# Editing an antibody Fv against a Burkholderia cupin protein

The target was the (S)-ureidoglycine aminohydrolase cupin domain-containing protein from Burkholderia.

Target sequence, possibly a single domain (residues named without a prefix): MPAVLDISAITDALAPNGEPVQYRVPPAKLIAGDPLQTLTPGFTSPCGRFSTGIWESTPGRWHVAYTEAEYCEILEGTSVIADPEGNTKTVRAGDRFVIPPGFRGTWEVVERTRKIFVAYDEQPPA

Starting Fv (heavy chain H: and light chain L:, each numbered sequentially): VH: EVQLVESGAEVKKPGSSVKVSCKASGDNFRNFILSWVRQAPGQGLEWMGGINIYYDTTNYAQKFQGRVTITADESTSTAYMELSSLRSEDTAVYYCARLGYIKLPGEPSYLGLGVWGQGTTVTVSS VL: QSALTQPASVSGSLGQSVTISCTGSSSDSGDDLEVSWYQQHPGKAPNLMIYDDVRRLGVSNRFSGSKSGNTASLTISGLQAEDEADYYCSSFPSLLSGVFGGGTKLTVL

Predicted starting complex, target first:
Amino acid sequence: MPAVLDISAITDALAPNGEPVQYRVPPAKLIAGDPLQTLTPGFTSPCGRFSTGIWESTPGRWHVAYTEAEYCEILEGTSVIADPEGNTKTVRAGDRFVIPPGFRGTWEVVERTRKIFVAYDEQPPA
Amino acid sequence: EVQLVESGAEVKKPGSSVKVSCKASGDNFRNFILSWVRQAPGQGLEWMGGINIYYDTTNYAQKFQGRVTITADESTSTAYMELSSLRSEDTAVYYCARLGYIKLPGEPSYLGLGVWGQGTTVTVSS
Amino acid sequence: QSALTQPASVSGSLGQSVTISCTGSSSDSGDDLEVSWYQQHPGKAPNLMIYDDVRRLGVSNRFSGSKSGNTASLTISGLQAEDEADYYCSSFPSLLSGVFGGGTKLTVL
């Protein structure tokens, strides 16, 4: 019988060692700053299509490209998401939104941002 | 902490079989995707095959097809790799390792073997 | 992915930088080769250092991964004696299909 999991009580099914992953944005994707990013993986389905976790970044701006549909709930901070036409969405603590699959644009962290994410990717690595 | 503990060293005669165990802990065993990787003395790493415990599905590298069998026992949280028709060139250290799958928001998914057993030395000699 | 090619050995002096290449045998025009990098000291199990260009927690920022087309690279800056080890790239085209490069022995002079 699988247990019901709190998202804040992270169980790392497929991530190595059950530890948070820290990383920097590669130079090819970086626009401004030197953001330090932390991913604390949550539940990930065995097929890889459904993933959850907590993500955090220090200020900066970089290019993103979403293959997945992603529900986001901002826990802390302020970020600005922009599309290639210059339309922006500013998100702050308490905001909830979906980034649809196929979205390409930029993510700017204005103030250190933490979010809950839930991702669904119809075509994960097979 | 996710951990993989393998069975002890084996000395085998040519033509026999060996079955190496890999006991997993620190997560629900059904969440494990395990690979078996071997390394002959002074040689590189060689992927042999893997198992998705949740789906009870396996795949084997072409070189080992027909000689290797990977199984799992959920009641003991233990995976097994059996290599038959042993030859002297099968002398190697045999590792089990857990595949990590990491979904980074707005980035491609990443795969890698994040947790390794300590290795089981199998010596094939007459 | 059918094969990953690495140089058999590389060397560098203390404090210098080295780059270890990993070249795929299949061409995927438009998509860069994605690999993970492992460090192995003698007598020990391999240790995953980097997923593609993302370092694992606790891995020194002297290690970085990069890619361009059919080639991925591991760069180690500020070489230290403990960096002397074997380095492997690997690719998992699917959850149950993996391949390793032949490995590169790094010698620190």

All structures and outcomes here were predicted by computation, and none was tested in the laboratory.

## Trial 1: H:Gly100Ile/H:Pro105Lys

H:Gly100Ile/H:Pro105Lys, both in CDR-H3, ranked far lower than the starting design, which remained the parent, the design on which further edits were made. H:Pro105 had nestled against the target's Trp55, Glu70, Lys115 and Phe117. Lysine gained a hydrogen bond to Tyr66, but lost Phe117 and brought its positive charge close to Lys115. H:Ile100 packed against Gly18 and Glu19, whereas glycine had only grazed the target. Charge repulsion and the loss of proline's rigidity were plausible causes, although neither edit was tested alone.

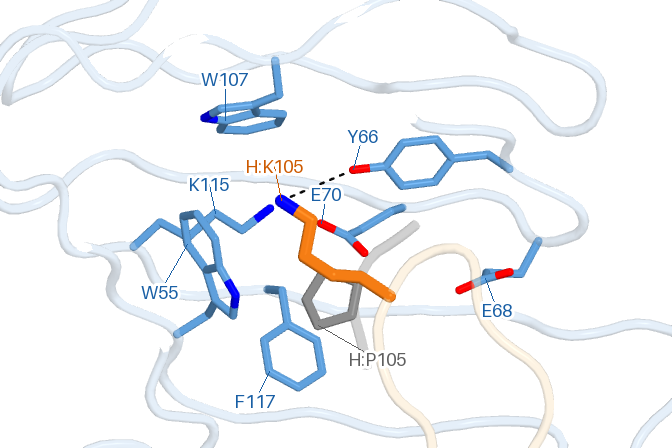
H:Pro105Lys near Trp55, Tyr66, Glu70, Lys115 and Phe117, with the old side chain gray, the new one orange and target residues blue. Here and below, any dashes link polar atoms that lie close in one sampled model; the description keeps to bonds found in a majority of the models.

## Trial 2: H:Tyr101Ile

H:Tyr101Ile was predicted to boost binding greatly, and the variant became the parent. The CDR-H3 tyrosine had lain against Thr44, Gly48 and Pro125 and hydrogen-bonded to the Gly48 backbone. Isoleucine kept Thr44 and met Asn17 through packing and a hydrogen bond between backbones. Elsewhere, H:Asn52 gained a hydrogen bond to the Pro46 backbone and L:Leu95 reached Cys47, while L:Ser94 lost its packing against Ala126. The smaller, branched side chain may have let the surrounding loops settle more closely.

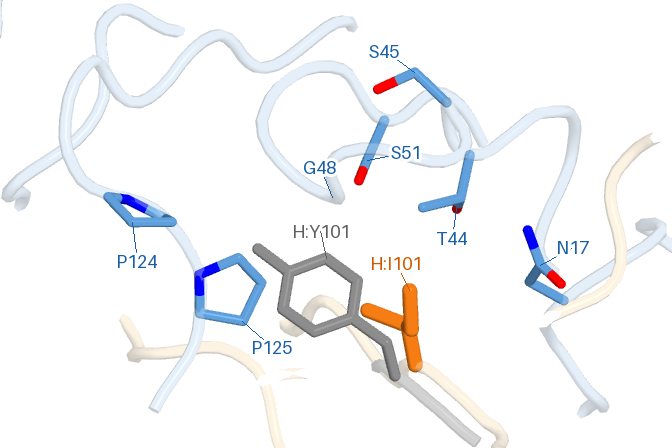
H:Tyr101Ile with the target's Asn17, Thr44, Gly48 and Pro125.

## Trial 3: H:Gly106Ser

H:Gly106Ser ranked higher than the parent and was carried forward. Serine preserved the hydrogen bond from this part of the CDR-H3 backbone to Glu68 and added packing against Val64 and Tyr66. H:Asn31 also came into contact with Phe43. A small side chain probably filled space that glycine had left empty, and it may also have limited the loop's flexibility.

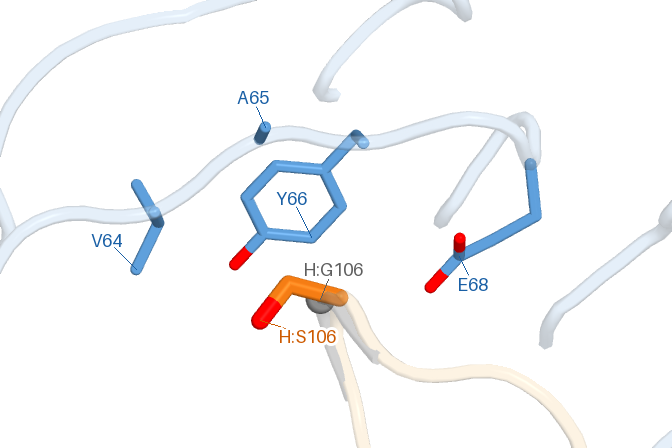
H:Gly106Ser beside the target's Val64, Ala65, Tyr66 and Glu68.

## Trial 4: H:Ile33Thr/H:Arg98Tyr

H:Ile33Thr/H:Arg98Tyr was predicted to be tolerated without benefit, so the parent stayed. In CDR-H1, isoleucine and threonine alike only brushed Pro46. In CDR-H3, H:Arg98 had hydrogen-bonded to the Pro16 backbone and touched Asn17, whereas tyrosine lay along Leu14, Ala15 and Pro16. L:Leu95 lost contact with Pro125. Packing on this nonpolar stretch may have offset the lost interactions.

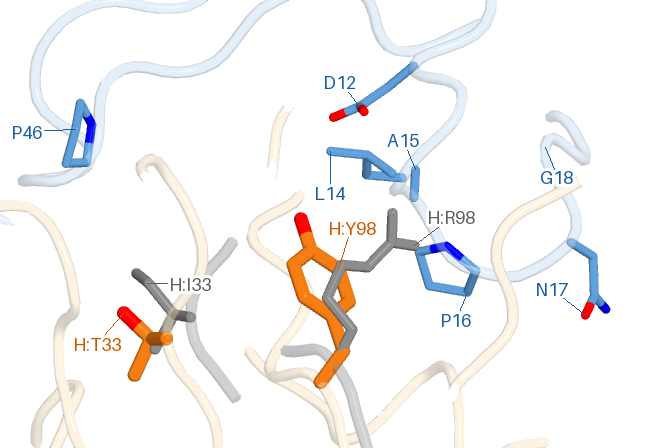
H:Ile33Thr/H:Arg98Tyr with the target's Leu14, Ala15, Pro16, Asn17 and Pro46.

## Trial 5: H:Val115Asn

With H:Val115Asn, the design was expected to be a weaker binder, and the edit was dropped. Valine, at the end of CDR-H3, had made no lasting contact with the target. Asparagine reached Ala13, but H:Asn31 lost Phe43. The contacts offered only a partial explanation; a polar replacement might also have disturbed the base of the loop.

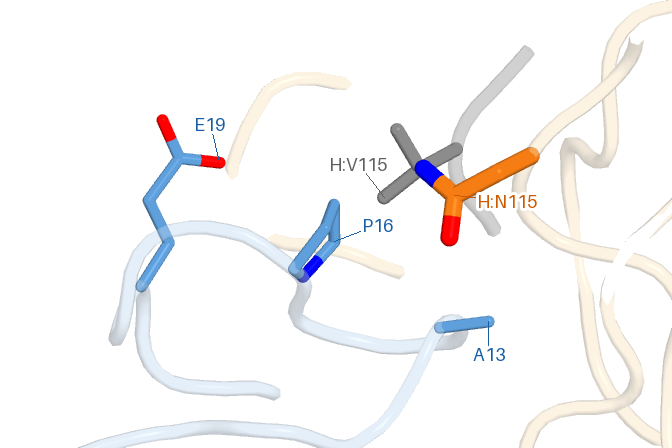
H:Val115Asn with the target's Ala13, Pro16 and Glu19.

## Trial 6: H:Gly100Ile/H:Tyr110Arg

The CDR-H3 pair H:Gly100Ile/H:Tyr110Arg was predicted to be advantageous, and both edits entered the parent. Where glycine had lacked a stable contact, isoleucine rested against Pro16, whose ring suits a hydrophobic partner. Neither H:Tyr110 nor H:Arg110 engaged the target consistently, and H:Leu104 lost contact with Leu39. The new packing may have helped, but credit could not be assigned to either edit. Because H:Ile100 was accommodated here, suspicion for the result of trial 1 fell mainly on H:Lys105, though the parents differed.

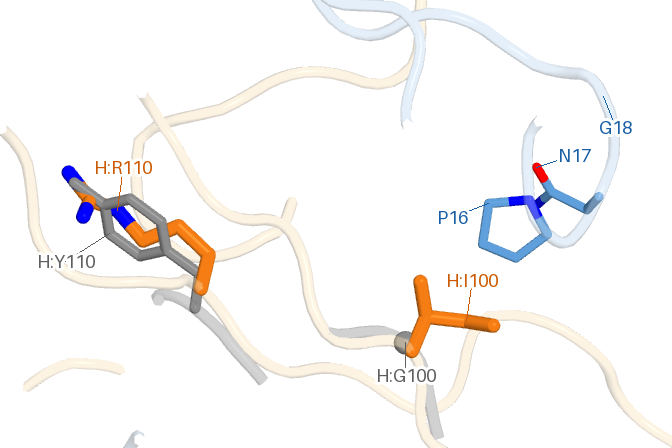
H:Gly100Ile/H:Tyr110Arg with the target's Pro16, Asn17 and Gly18.

## Trial 7: H:Asn52Tyr/L:Ser94Ile

H:Asn52Tyr/L:Ser94Ile was predicted to diminish binding sharply and was not kept. In CDR-H2, tyrosine retained asparagine's hydrogen bond to the Pro46 backbone and added packing there. In CDR-L3, isoleucine pressed against Ala126, which serine had only skimmed. However, the Fv shifted on the target: H:Asn28 and H:Asn31 met Pro16, while H:Ile101 lost Thr44, H:Lys103 lost Ala119 and H:Pro105 lost Glu70. Extra bulk at one or both sites seemed to buy local contacts at the cost of displacing CDR-H3.

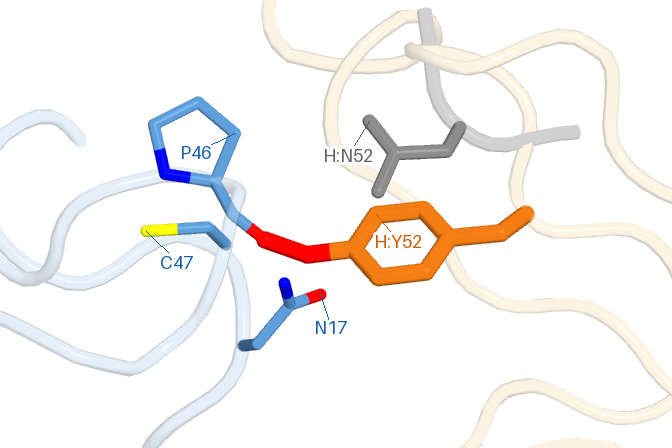
H:Asn52Tyr near the target's Asn17, Pro46 and Cys47.

## Trial 8: H:Asn28Tyr/L:Arg56Met

H:Asn28Tyr/L:Arg56Met ranked about level with the parent, which was retained. Tyrosine in CDR-H1 reached Met1 and Pro2, where asparagine had had no regular partner, and H:Ile33 gained packing against Pro46. In CDR-L2, methionine stayed against Glu19 but could not form arginine's salt bridge. Either the gains and the loss cancelled, or none of them mattered much.

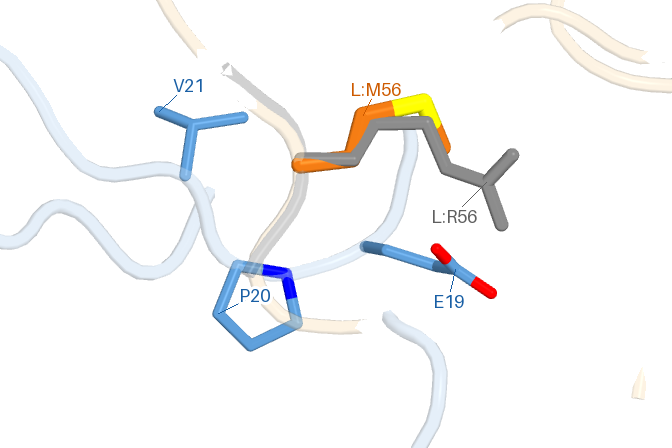
L:Arg56Met beside the target's Glu19, Pro20 and Val21.

## Trial 9: L:Pro93Ser

L:Pro93Ser left predicted binding essentially unchanged and was not adopted. Both proline and serine at this CDR-L3 position made only glancing contact with Ala126, the last residue of the target sequence. The proline ring appeared to contribute little at this edge of the interface.

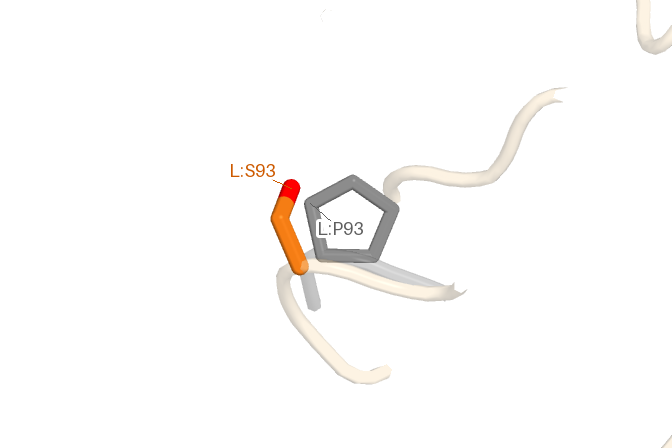
L:Pro93Ser, with no target residue near enough to be drawn.

## Trial 10: L:Arg56Leu

L:Arg56Leu was predicted to be tolerated, with no gain to displace the parent. Leucine gave up arginine's packing and salt bridge with Glu19 and only brushed Glu19, Pro20 and Val21. The backbone of L:Gly58 also lost its hydrogen bond to Glu19. This single edit suggested that the salt bridge was dispensable, as often happens when water competes for the charges.

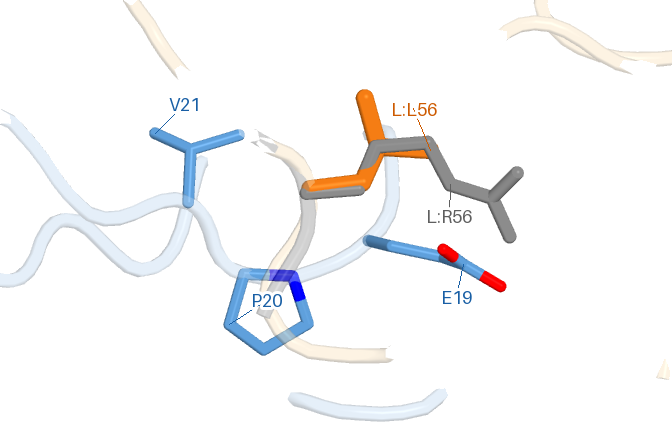
L:Arg56Leu with the target's Glu19, Pro20 and Val21.

## Trial 11: H:Ile101His/L:Leu57Trp

H:Ile101His/L:Leu57Trp ranked lower, and the parent stood. Histidine kept isoleucine's contact with Thr44 and extended to Gly48 and Pro125, much as tyrosine had. In CDR-L2, tryptophan preserved leucine's contacts with Pro20 and Gln22 and added Glu19. Further packing appeared at Pro26, Pro125 and Ala126, but H:Lys103 lost Ala119 and L:Gly58 lost its hydrogen bond to Glu19. The result fitted a preference for isoleucine over an aromatic ring at H:101, although the tryptophan could also have been responsible.

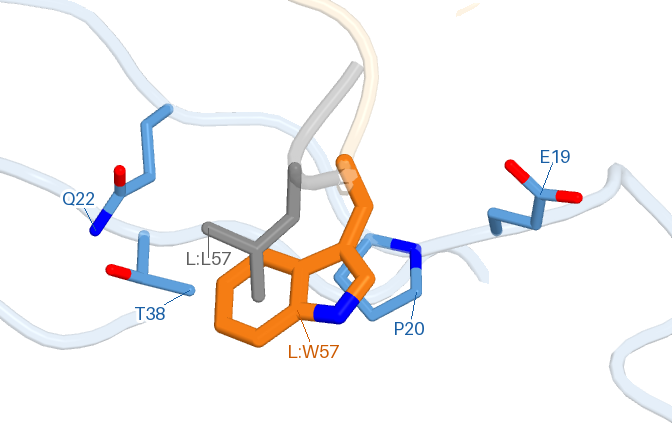
L:Leu57Trp near the target's Glu19, Pro20, Gln22 and Thr38.

## Trial 12: H:Arg98Asn/L:Tyr51Phe

The H:Arg98Asn/L:Tyr51Phe variant was expected to bind about as well as the parent and was set aside. The shorter asparagine lost arginine's hydrogen bond to the Pro16 backbone. In the light-chain framework, removing the tyrosine hydroxyl left only a faint contact with Val21. Together with trial 4, this implied that the hydrogen bond from H:Arg98 was not essential.

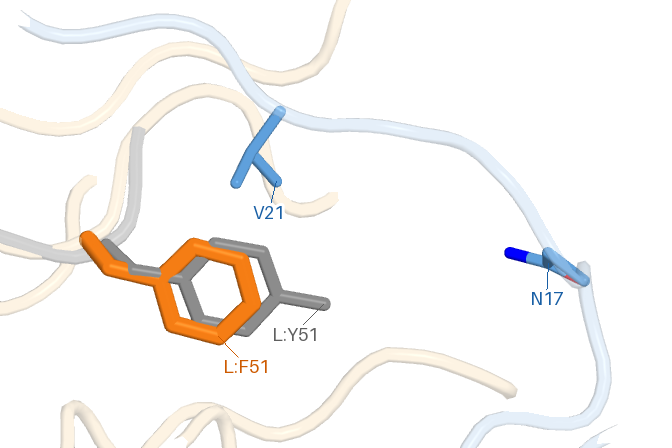
L:Tyr51Phe with the target's Asn17 and Val21.

## Trial 13: H:Pro105Tyr/L:Arg55Ile

H:Pro105Tyr/L:Arg55Ile was predicted to be severely damaging and was discarded. Tyrosine kept Phe117 but left proline's other partners, Trp55, Glu70 and Lys115, instead touching Glu68 and Ala119 and hydrogen-bonding to Ser51. In CDR-L2, isoleucine lost arginine's backbone and side-chain hydrogen bonds to Gln22. The Fv moved, breaking the contacts of H:Asn52 with Pro46, H:Ile101 with Thr44 and H:Lys103 with Ser51. Tyrosine may have been too large for proline's site, though the loss at Gln22 offered another explanation.

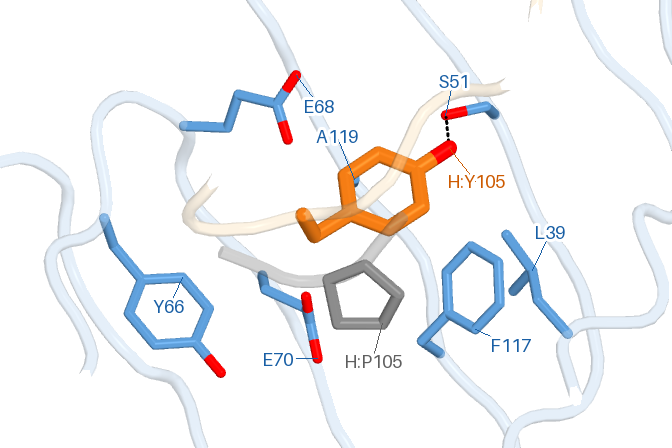
H:Pro105Tyr among the target's Ser51, Glu68, Glu70, Phe117 and Ala119.

## Trial 14: L:Arg56His

L:Arg56His ranked alongside the parent and did not replace it. Histidine lost the salt bridge to Glu19 and sat only loosely beside Glu19, Pro20 and Val21. As with methionine and leucine, the outcome suggested that this CDR-L2 position did not need a positive charge.

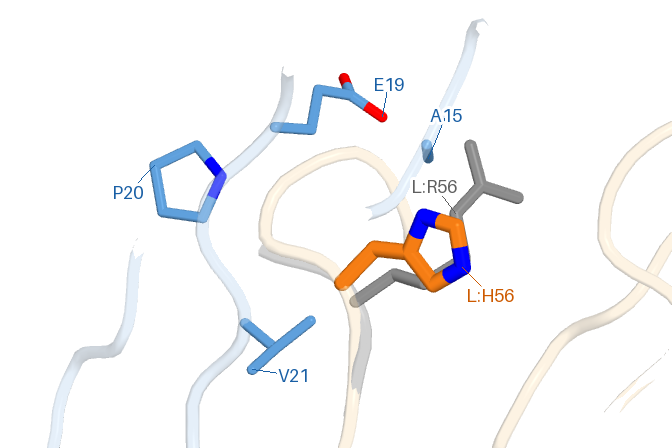
L:Arg56His near the target's Glu19, Pro20 and Val21.

## Trial 15: H:Asn28Thr/L:Ser29Asp

H:Asn28Thr/L:Ser29Asp was predicted to be neutral, leaving the parent in place. Neither original residue had held a stable contact with the target. Threonine in CDR-H1 just grazed Pro2, and aspartate in CDR-L1 found no lasting partner. Both positions probably lay too far out for these edits to matter.

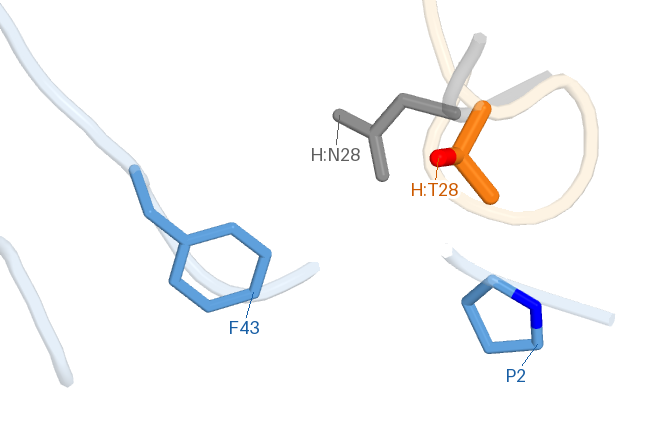
H:Asn28Thr with the target's Pro2 and Phe43.

## The design with H:Gly100Ile/H:Tyr101Ile/H:Gly106Ser/H:Tyr110Arg

The best design was the parent established in trial 6. Its edits all lay in CDR-H3, it ranked far higher than the start, and its interface was predicted with confidence.

Final Fv: VH: EVQLVESGAEVKKPGSSVKVSCKASGDNFRNFILSWVRQAPGQGLEWMGGINIYYDTTNYAQKFQGRVTITADESTSTAYMELSSLRSEDTAVYYCARLIIIKLPSEPSRLGLGVWGQGTTVTVSS VL: QSALTQPASVSGSLGQSVTISCTGSSSDSGDDLEVSWYQQHPGKAPNLMIYDDVRRLGVSNRFSGSKSGNTASLTISGLQAEDEADYYCSSFPSLLSGVFGGGTKLTVL

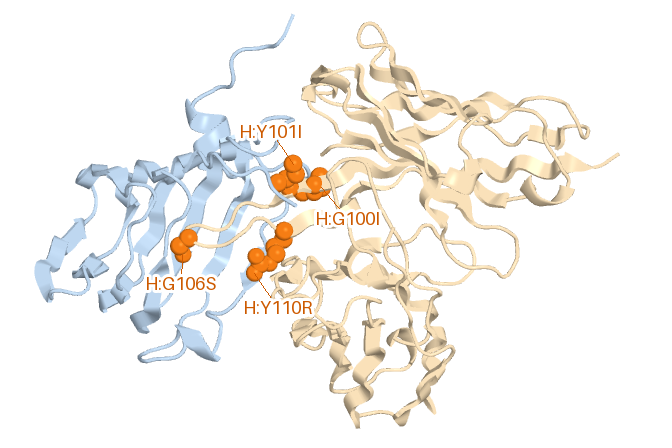
The whole final complex, with the target pale blue, the binder pale orange and the side chains that differ from the start as orange spheres.

## What the predictions favored for this target

CDR-H3 carried the core of the modelled interface. The predictions favored compact H:Pro105 against Trp55, Glu70, Lys115 and Phe117, small H:Ser106 against Val64 and Tyr66, and branched, nonpolar H:Ile101 against Thr44. H:Ile100 on Pro16 was favored in combination with H:Arg110. Salt bridges joined H:Lys103 to Glu68 and H:Glu107 to Lys29, although no edit tested them.

Around this core, H:Asn52, H:Tyr54 and H:Tyr55 met the Pro46 loop, while L:Arg55 and L:Leu57 paired their backbones with Gln22 and Pro20. Positions H:28, H:98, L:56 and L:93 accepted different side chains.

The predictions argued against asparagine at H:115. Less certainly, because the edits were paired, they argued against a positive or bulky residue at H:105, added bulk at H:52 and L:94, and losing the hydrogen bonds to Gln22. Overall, they favored side chains that kept CDR-H3 seated over larger ones that added contacts at the rim.